Side-chain preferences of a minibinder against the GAF domain of ethylene response sensor 1

A glutamine stands out on the C-terminal helix of the GAF domain of Arabidopsis thaliana ethylene response sensor 1, its polar amide set among valines and alanines. This domain is the target for variants of an 85-residue helical minibinder. Every structure and binding effect described here is computed rather than measured.

Target sequence: DRHTILRTTLVELGKTLCLEECALWMPSQSGLYLQLSHTLSHKIQVGSSVPINLPIINELFNSAQAMHIPHSCPLAKIGPPVGRYSPPEVVSVRVPLLHLSNFQGSDWSDLSGKGYAIMVLILPTDGARKWRDHELELVENVADQVAVAL

Starting binder sequence: HKEILNYLRLFKKLAEKLSKMMAETGSPRILRLIIRLAREVLKRAPEVYEEFKGLIPSEADKATYHRTKRNLEEALKRAEEKDAQ

Substitutions are always in the binder, and each mutant is built on and compared with the current lead. Initially this is the starting design, which cannot be placed reliably on the target.

The first mutant pairs Arg29Asn with Phe52Ser, both in helix 2, and is predicted to destabilize the complex. It gives up a positive charge and an aromatic ring, but without a dependable structure neither loss can be traced to a contact.

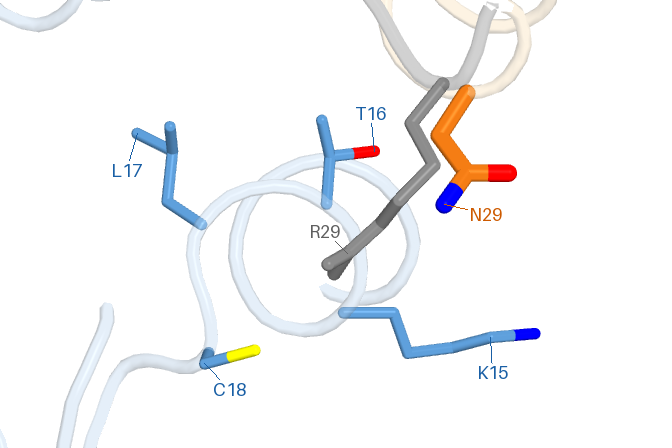
Arg29Asn, with the old side chain in gray, the new one in orange, and target residues Lys15 to Cys18 in blue. Each close-up shows one of several predicted models, with close polar atoms joined by dashes; the discussion ignores those that don't recur across predictions.

With Lys13His in helix 1 and Arg29His in helix 2, predicted binding is reduced. Two long cationic side chains become shorter, mostly neutral rings, and the binding mode remains uncertain.

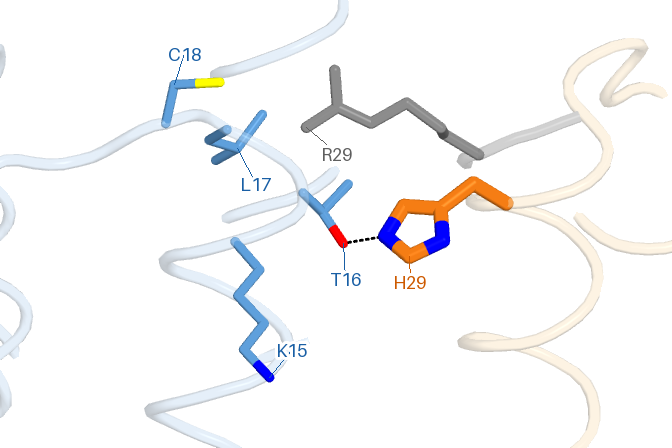
Arg29His beside target residues Lys15 to Cys18.

Phe11Tyr in helix 1, combined with Phe52Val, is predicted to be deleterious. One ring gains a hydroxyl and the other is removed, but no trustworthy interface shows which matters.

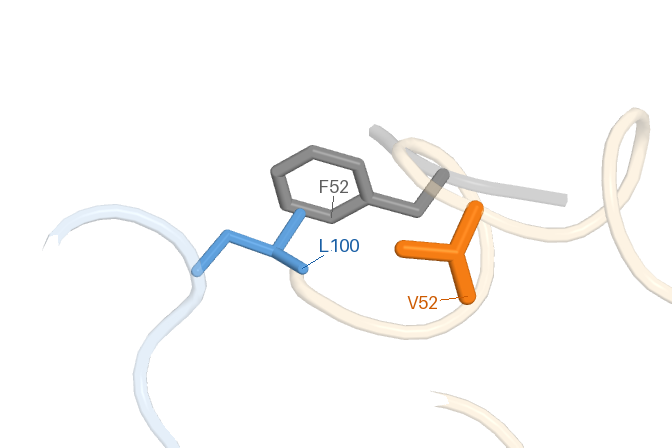
Phe52Val with target Leu100.

The helix 2 pair Arg44Leu and Phe52Trp is predicted to be harmful. The added hydrophobic surface does not settle the binder into a defined position.

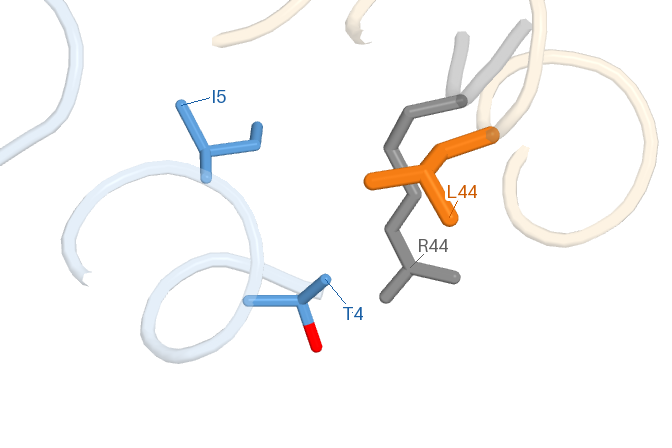
Arg44Leu near target Thr4 and Ile5, with the old binder superimposed on the new pose.

Asn6Glu and Leu10Lys together reduce predicted binding. They put opposite charges about a turn apart on helix 1, but the placement is still too doubtful to interpret.

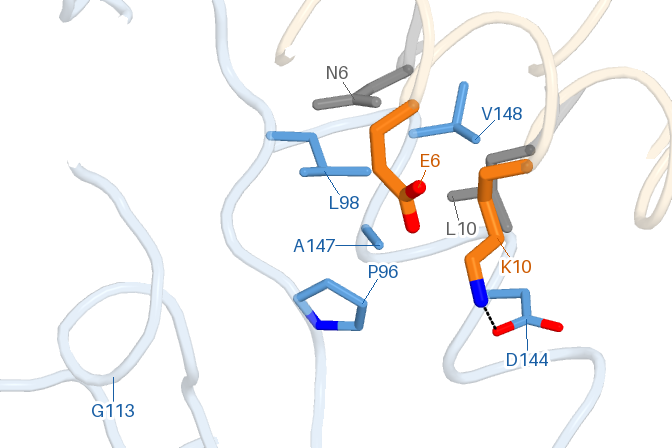
Asn6Glu and Leu10Lys with target residues including Pro96, Leu98, Asp144 and Val148.

Arg36Tyr in helix 2 and Leu72Phe in helix 3 are predicted to stabilize the complex greatly. A well-defined interface appears, in which binder Tyr36 lies against target Thr8 and Thr9, while binder Phe72 makes no lasting contact. A flat ring can cover threonine methyl groups, making tyrosine the likelier contributor, although the substitutions are not tested separately. Both pass into the current lead.

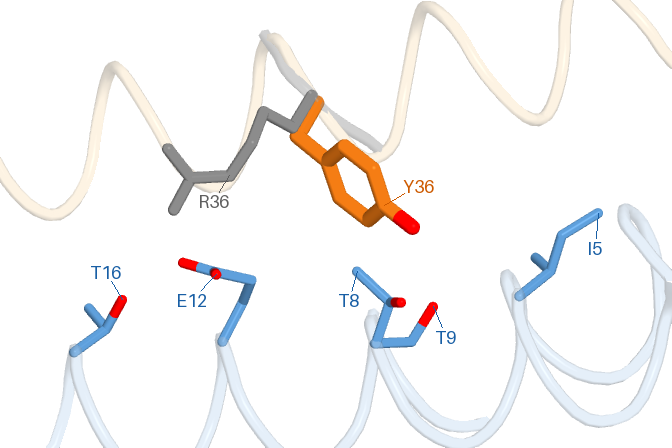
Arg36Tyr with target Ile5, Thr8, Thr9, Glu12 and Thr16.

The combination of Glu3Gln, Ile34Tyr and Phe52Leu is predicted to be severely deleterious. In the current lead, Glu3 on helix 1 meets target His99 and Leu100, Phe52 covers the target loop from Leu100 to Asn102, and Ile34 on helix 2 grazes target Leu138. The mutant has no reliable placement. A loosened hold on the loop or crowding by the tyrosine could be responsible.

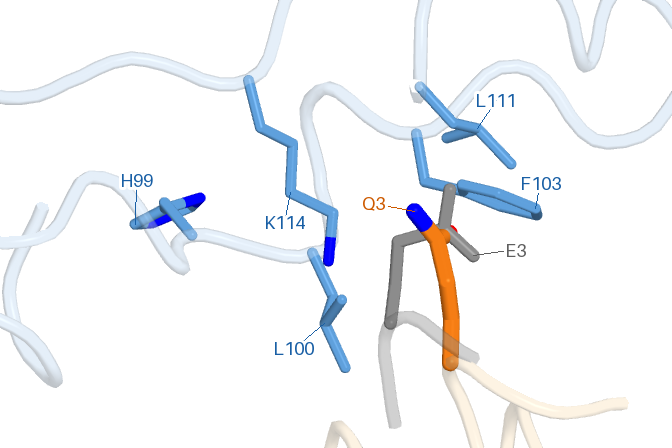
Glu3Gln with target residues including His99, Leu100 and Phe103.

When helix 1 receives Leu10His and Leu14Ala, predicted binding is improved. Binder position 10 moves from target Asp144 and Val148 to Leu98. Binder Leu14 touches target Asn141, Asp144, Gln145 and Val148, whereas the alanine rests on Asp144 and hydrogen-bonds to Gln145 through its backbone. Binder Lys17 also gains a salt bridge to target Asp144, suggesting that less bulk lets the helices fit together better. This mutant becomes the current lead.

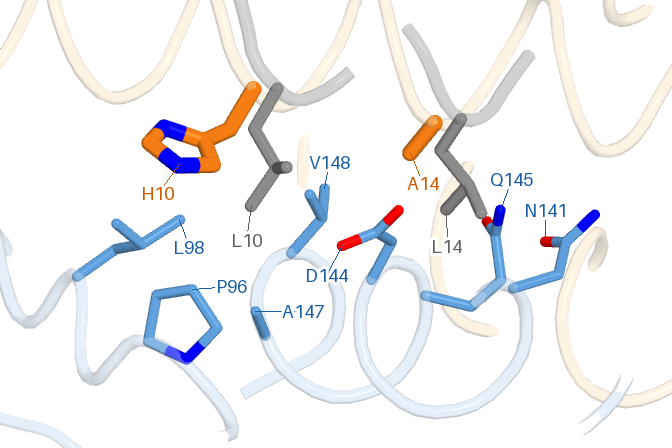
Leu10His and Leu14Ala with target residues including Leu98, Asp144, Gln145 and Val148.

Phe52Tyr alone is predicted to be beneficial and is carried forward. The ring stays on target Leu100 but loses Ser101, and no new hydrogen bond appears. A hydroxyl may suit a partly exposed site, but the contacts do not explain the gain.

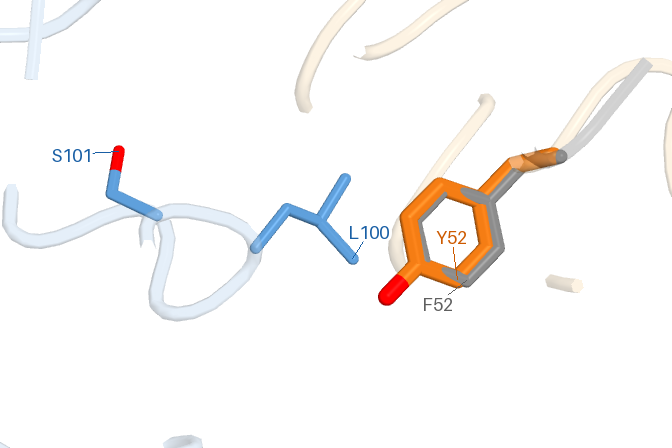
Phe52Tyr beside target Leu100 and Ser101.

Ile4Gly with Arg29Val is predicted to destabilize the complex. The valine still reaches target Thr16 but cannot reproduce the arginine's hydrogen bond to the backbone of target Lys15. The glycine gives up a faint contact with target Leu100 and may loosen binder helix 1. Either could contribute.

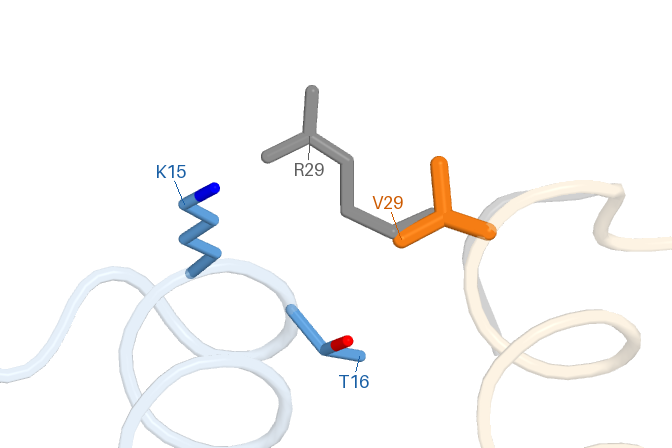
Arg29Val with target Lys15 and Thr16.

Leu18Asn in helix 1 and Val41Met in helix 2 leave predicted binding essentially unchanged, and neither is kept. The asparagine adds a hydrogen bond to target Gln145, while binder Ala14 loses its own, perhaps an even exchange. The methionine meets the same target residues as the valine: Gln145, Val148 and Ala149.

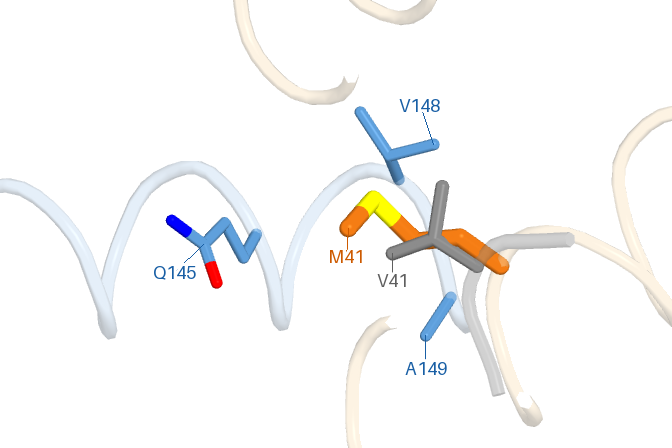
Val41Met with target Gln145, Val148 and Ala149.

A mutant bearing His10Phe, Ala14Lys and Leu33Asn is predicted to be very harmful. In the current lead, His10 sits against target Pro96 and Leu98, Ala14 against target Asp144 and Val148, and Leu33 of helix 2 against target Leu13. The defined binding mode disappears, plausibly because lysine crowds a close approach or asparagine puts a polar group on a hydrophobic patch.

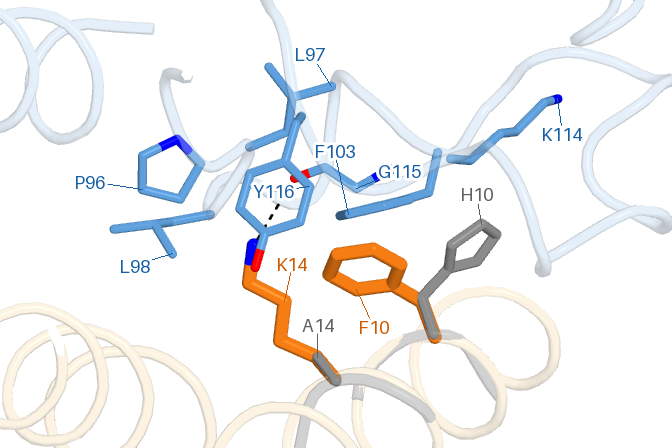
His10Phe and Ala14Lys near target residues including Pro96, Leu98 and Tyr116, with the old binder superimposed on the new pose.

Val41Ser by itself is predicted to be neutral and is not retained. Serine gives up target Val148 and Ala149 but hydrogen-bonds to Gln145, so a polar interaction may compensate for lost packing.

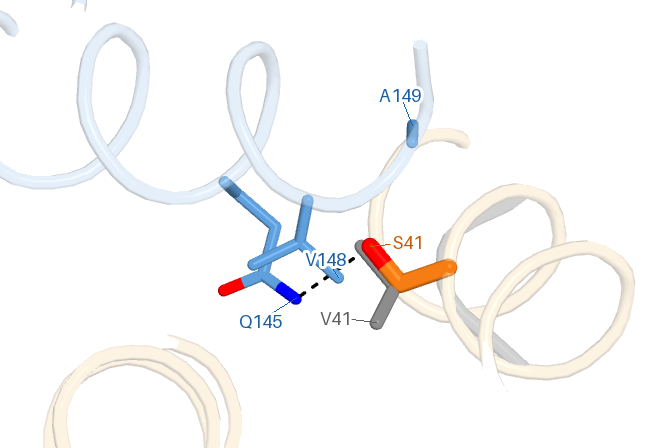
Val41Ser with target Gln145, Val148 and Ala149.

For Ile4Tyr, Tyr7Phe and Arg29Ser, predicted binding is reduced. Binder Tyr7, on helix 1, nestles among target Leu98, Leu100 and Val148 and hydrogen-bonds to the Val148 backbone. Phenylalanine lacks that bond and touches target His99 and Val148. Binder Ser29 only brushes target Thr16, and binder Tyr4 finds no steady partner. The lost hydrogen bonds at positions 7 and 29 offer a plausible explanation.

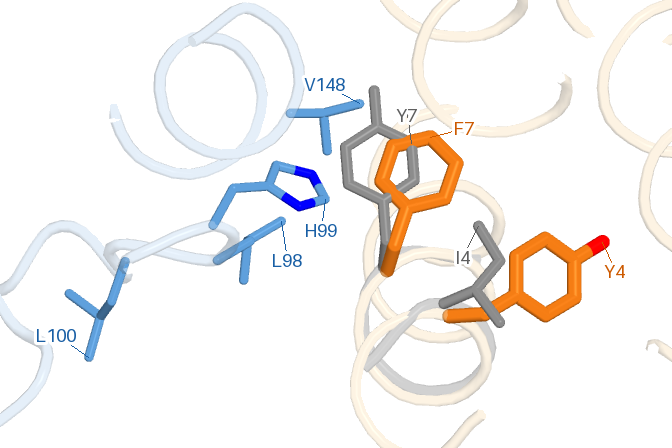
Ile4Tyr and Tyr7Phe with target Leu98, His99, Leu100 and Val148.

Tyr36His and Glu40Ile, both in helix 2, are predicted to destabilize the complex strongly. Local contacts do not explain this: the histidine adds hydrogen bonds to target Thr8 and Thr9, and the isoleucine keeps target Ile5 while reaching Ala149. Binder His10 and Ala14 lose contacts, however, which may indicate an unfavorable shift of helix 1.

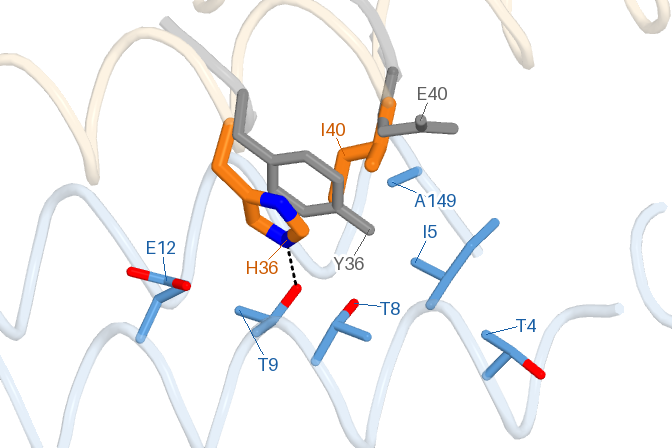
Tyr36His and Glu40Ile with target residues including Ile5, Thr8, Thr9 and Ala149.

Together, His1Ser, Leu18Gly and Ile34Leu are predicted to be slightly helpful. Binder position 1 has no steady target contact before or after. The glycine retains only a trace of the leucine's contact with target Gln145, and binder Leu34 skims target Leu138 and Asn141. Binder Lys13 and Ala14 gain packing against target Asp144 and Gln145, respectively, perhaps reflecting a closer fit. All three substitutions join the current lead.

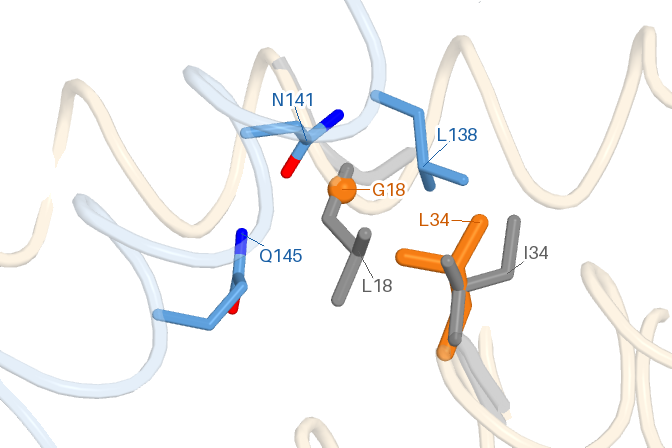
Leu18Gly and Ile34Leu with target Leu138, Asn141 and Gln145.

Gly18Ala with Tyr52His is predicted to be harmless but offers no gain, so the current lead stands. The alanine, like the glycine, scarcely reaches the target. The histidine stays on target Leu100 and hydrogen-bonds to its backbone, possibly offsetting the loss of a salt bridge between binder Lys13 and target Asp144.

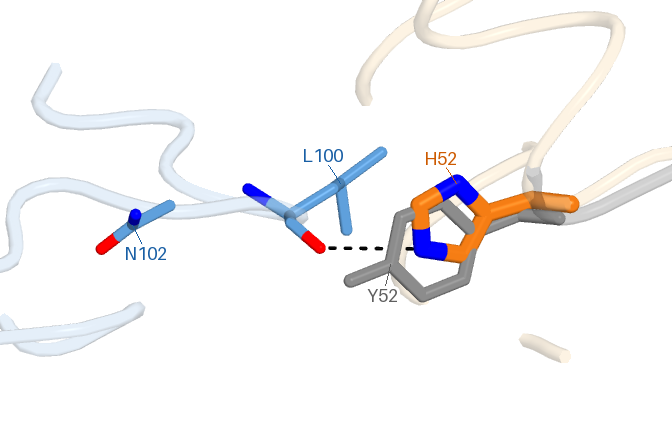
Tyr52His with target Leu100 and Asn102.

The best design overall carries His1Ser, Leu10His, Leu14Ala, Leu18Gly, Ile34Leu, Arg36Tyr, Phe52Tyr and Leu72Phe. Its predicted binding is greatly improved over the start, and its interface is modelled with confidence.

Final binder sequence: SKEILNYLRHFKKAAEKGSKMMAETGSPRILRLLIYLAREVLKRAPEVYEEYKGLIPSEADKATYHRTKRNFEEALKRAEEKDAQ

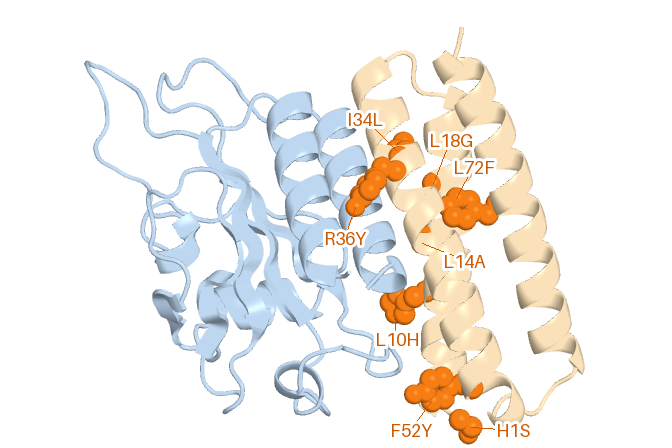
The final complex, with the target in pale blue, the binder in pale orange, and side chains that differ from the start as orange spheres.

The predictions favor a binder that lays two helices around target Gln145. On helix 1, they favor Tyr7 for its ring and its hydrogen bond to the target Val148 backbone, His10 against target Pro96 and Leu98, a small residue at position 14, and lysines at 13 and 17 opposite target Asp144. On helix 2, the preferred design sets Arg29 by target Glu12 and Thr16, Leu33 on target Leu13, Tyr36 on target Thr8, and Leu37 between the two target helices. Binder Arg44 hydrogen-bonds to the target Leu150 backbone, and a ring at position 52, tyrosine in preference to phenylalanine, covers target Leu100. Binder positions 18 and 41 tolerate varied size and polarity.

The predictions disfavor mutants that replace Arg29 or Tyr36, remove the Tyr7 hydroxyl or the ring at 52, put large side chains at 14 or 34, or make position 33 polar. Each of these cautions rests on combined substitutions, so the cost of any one change remains an inference.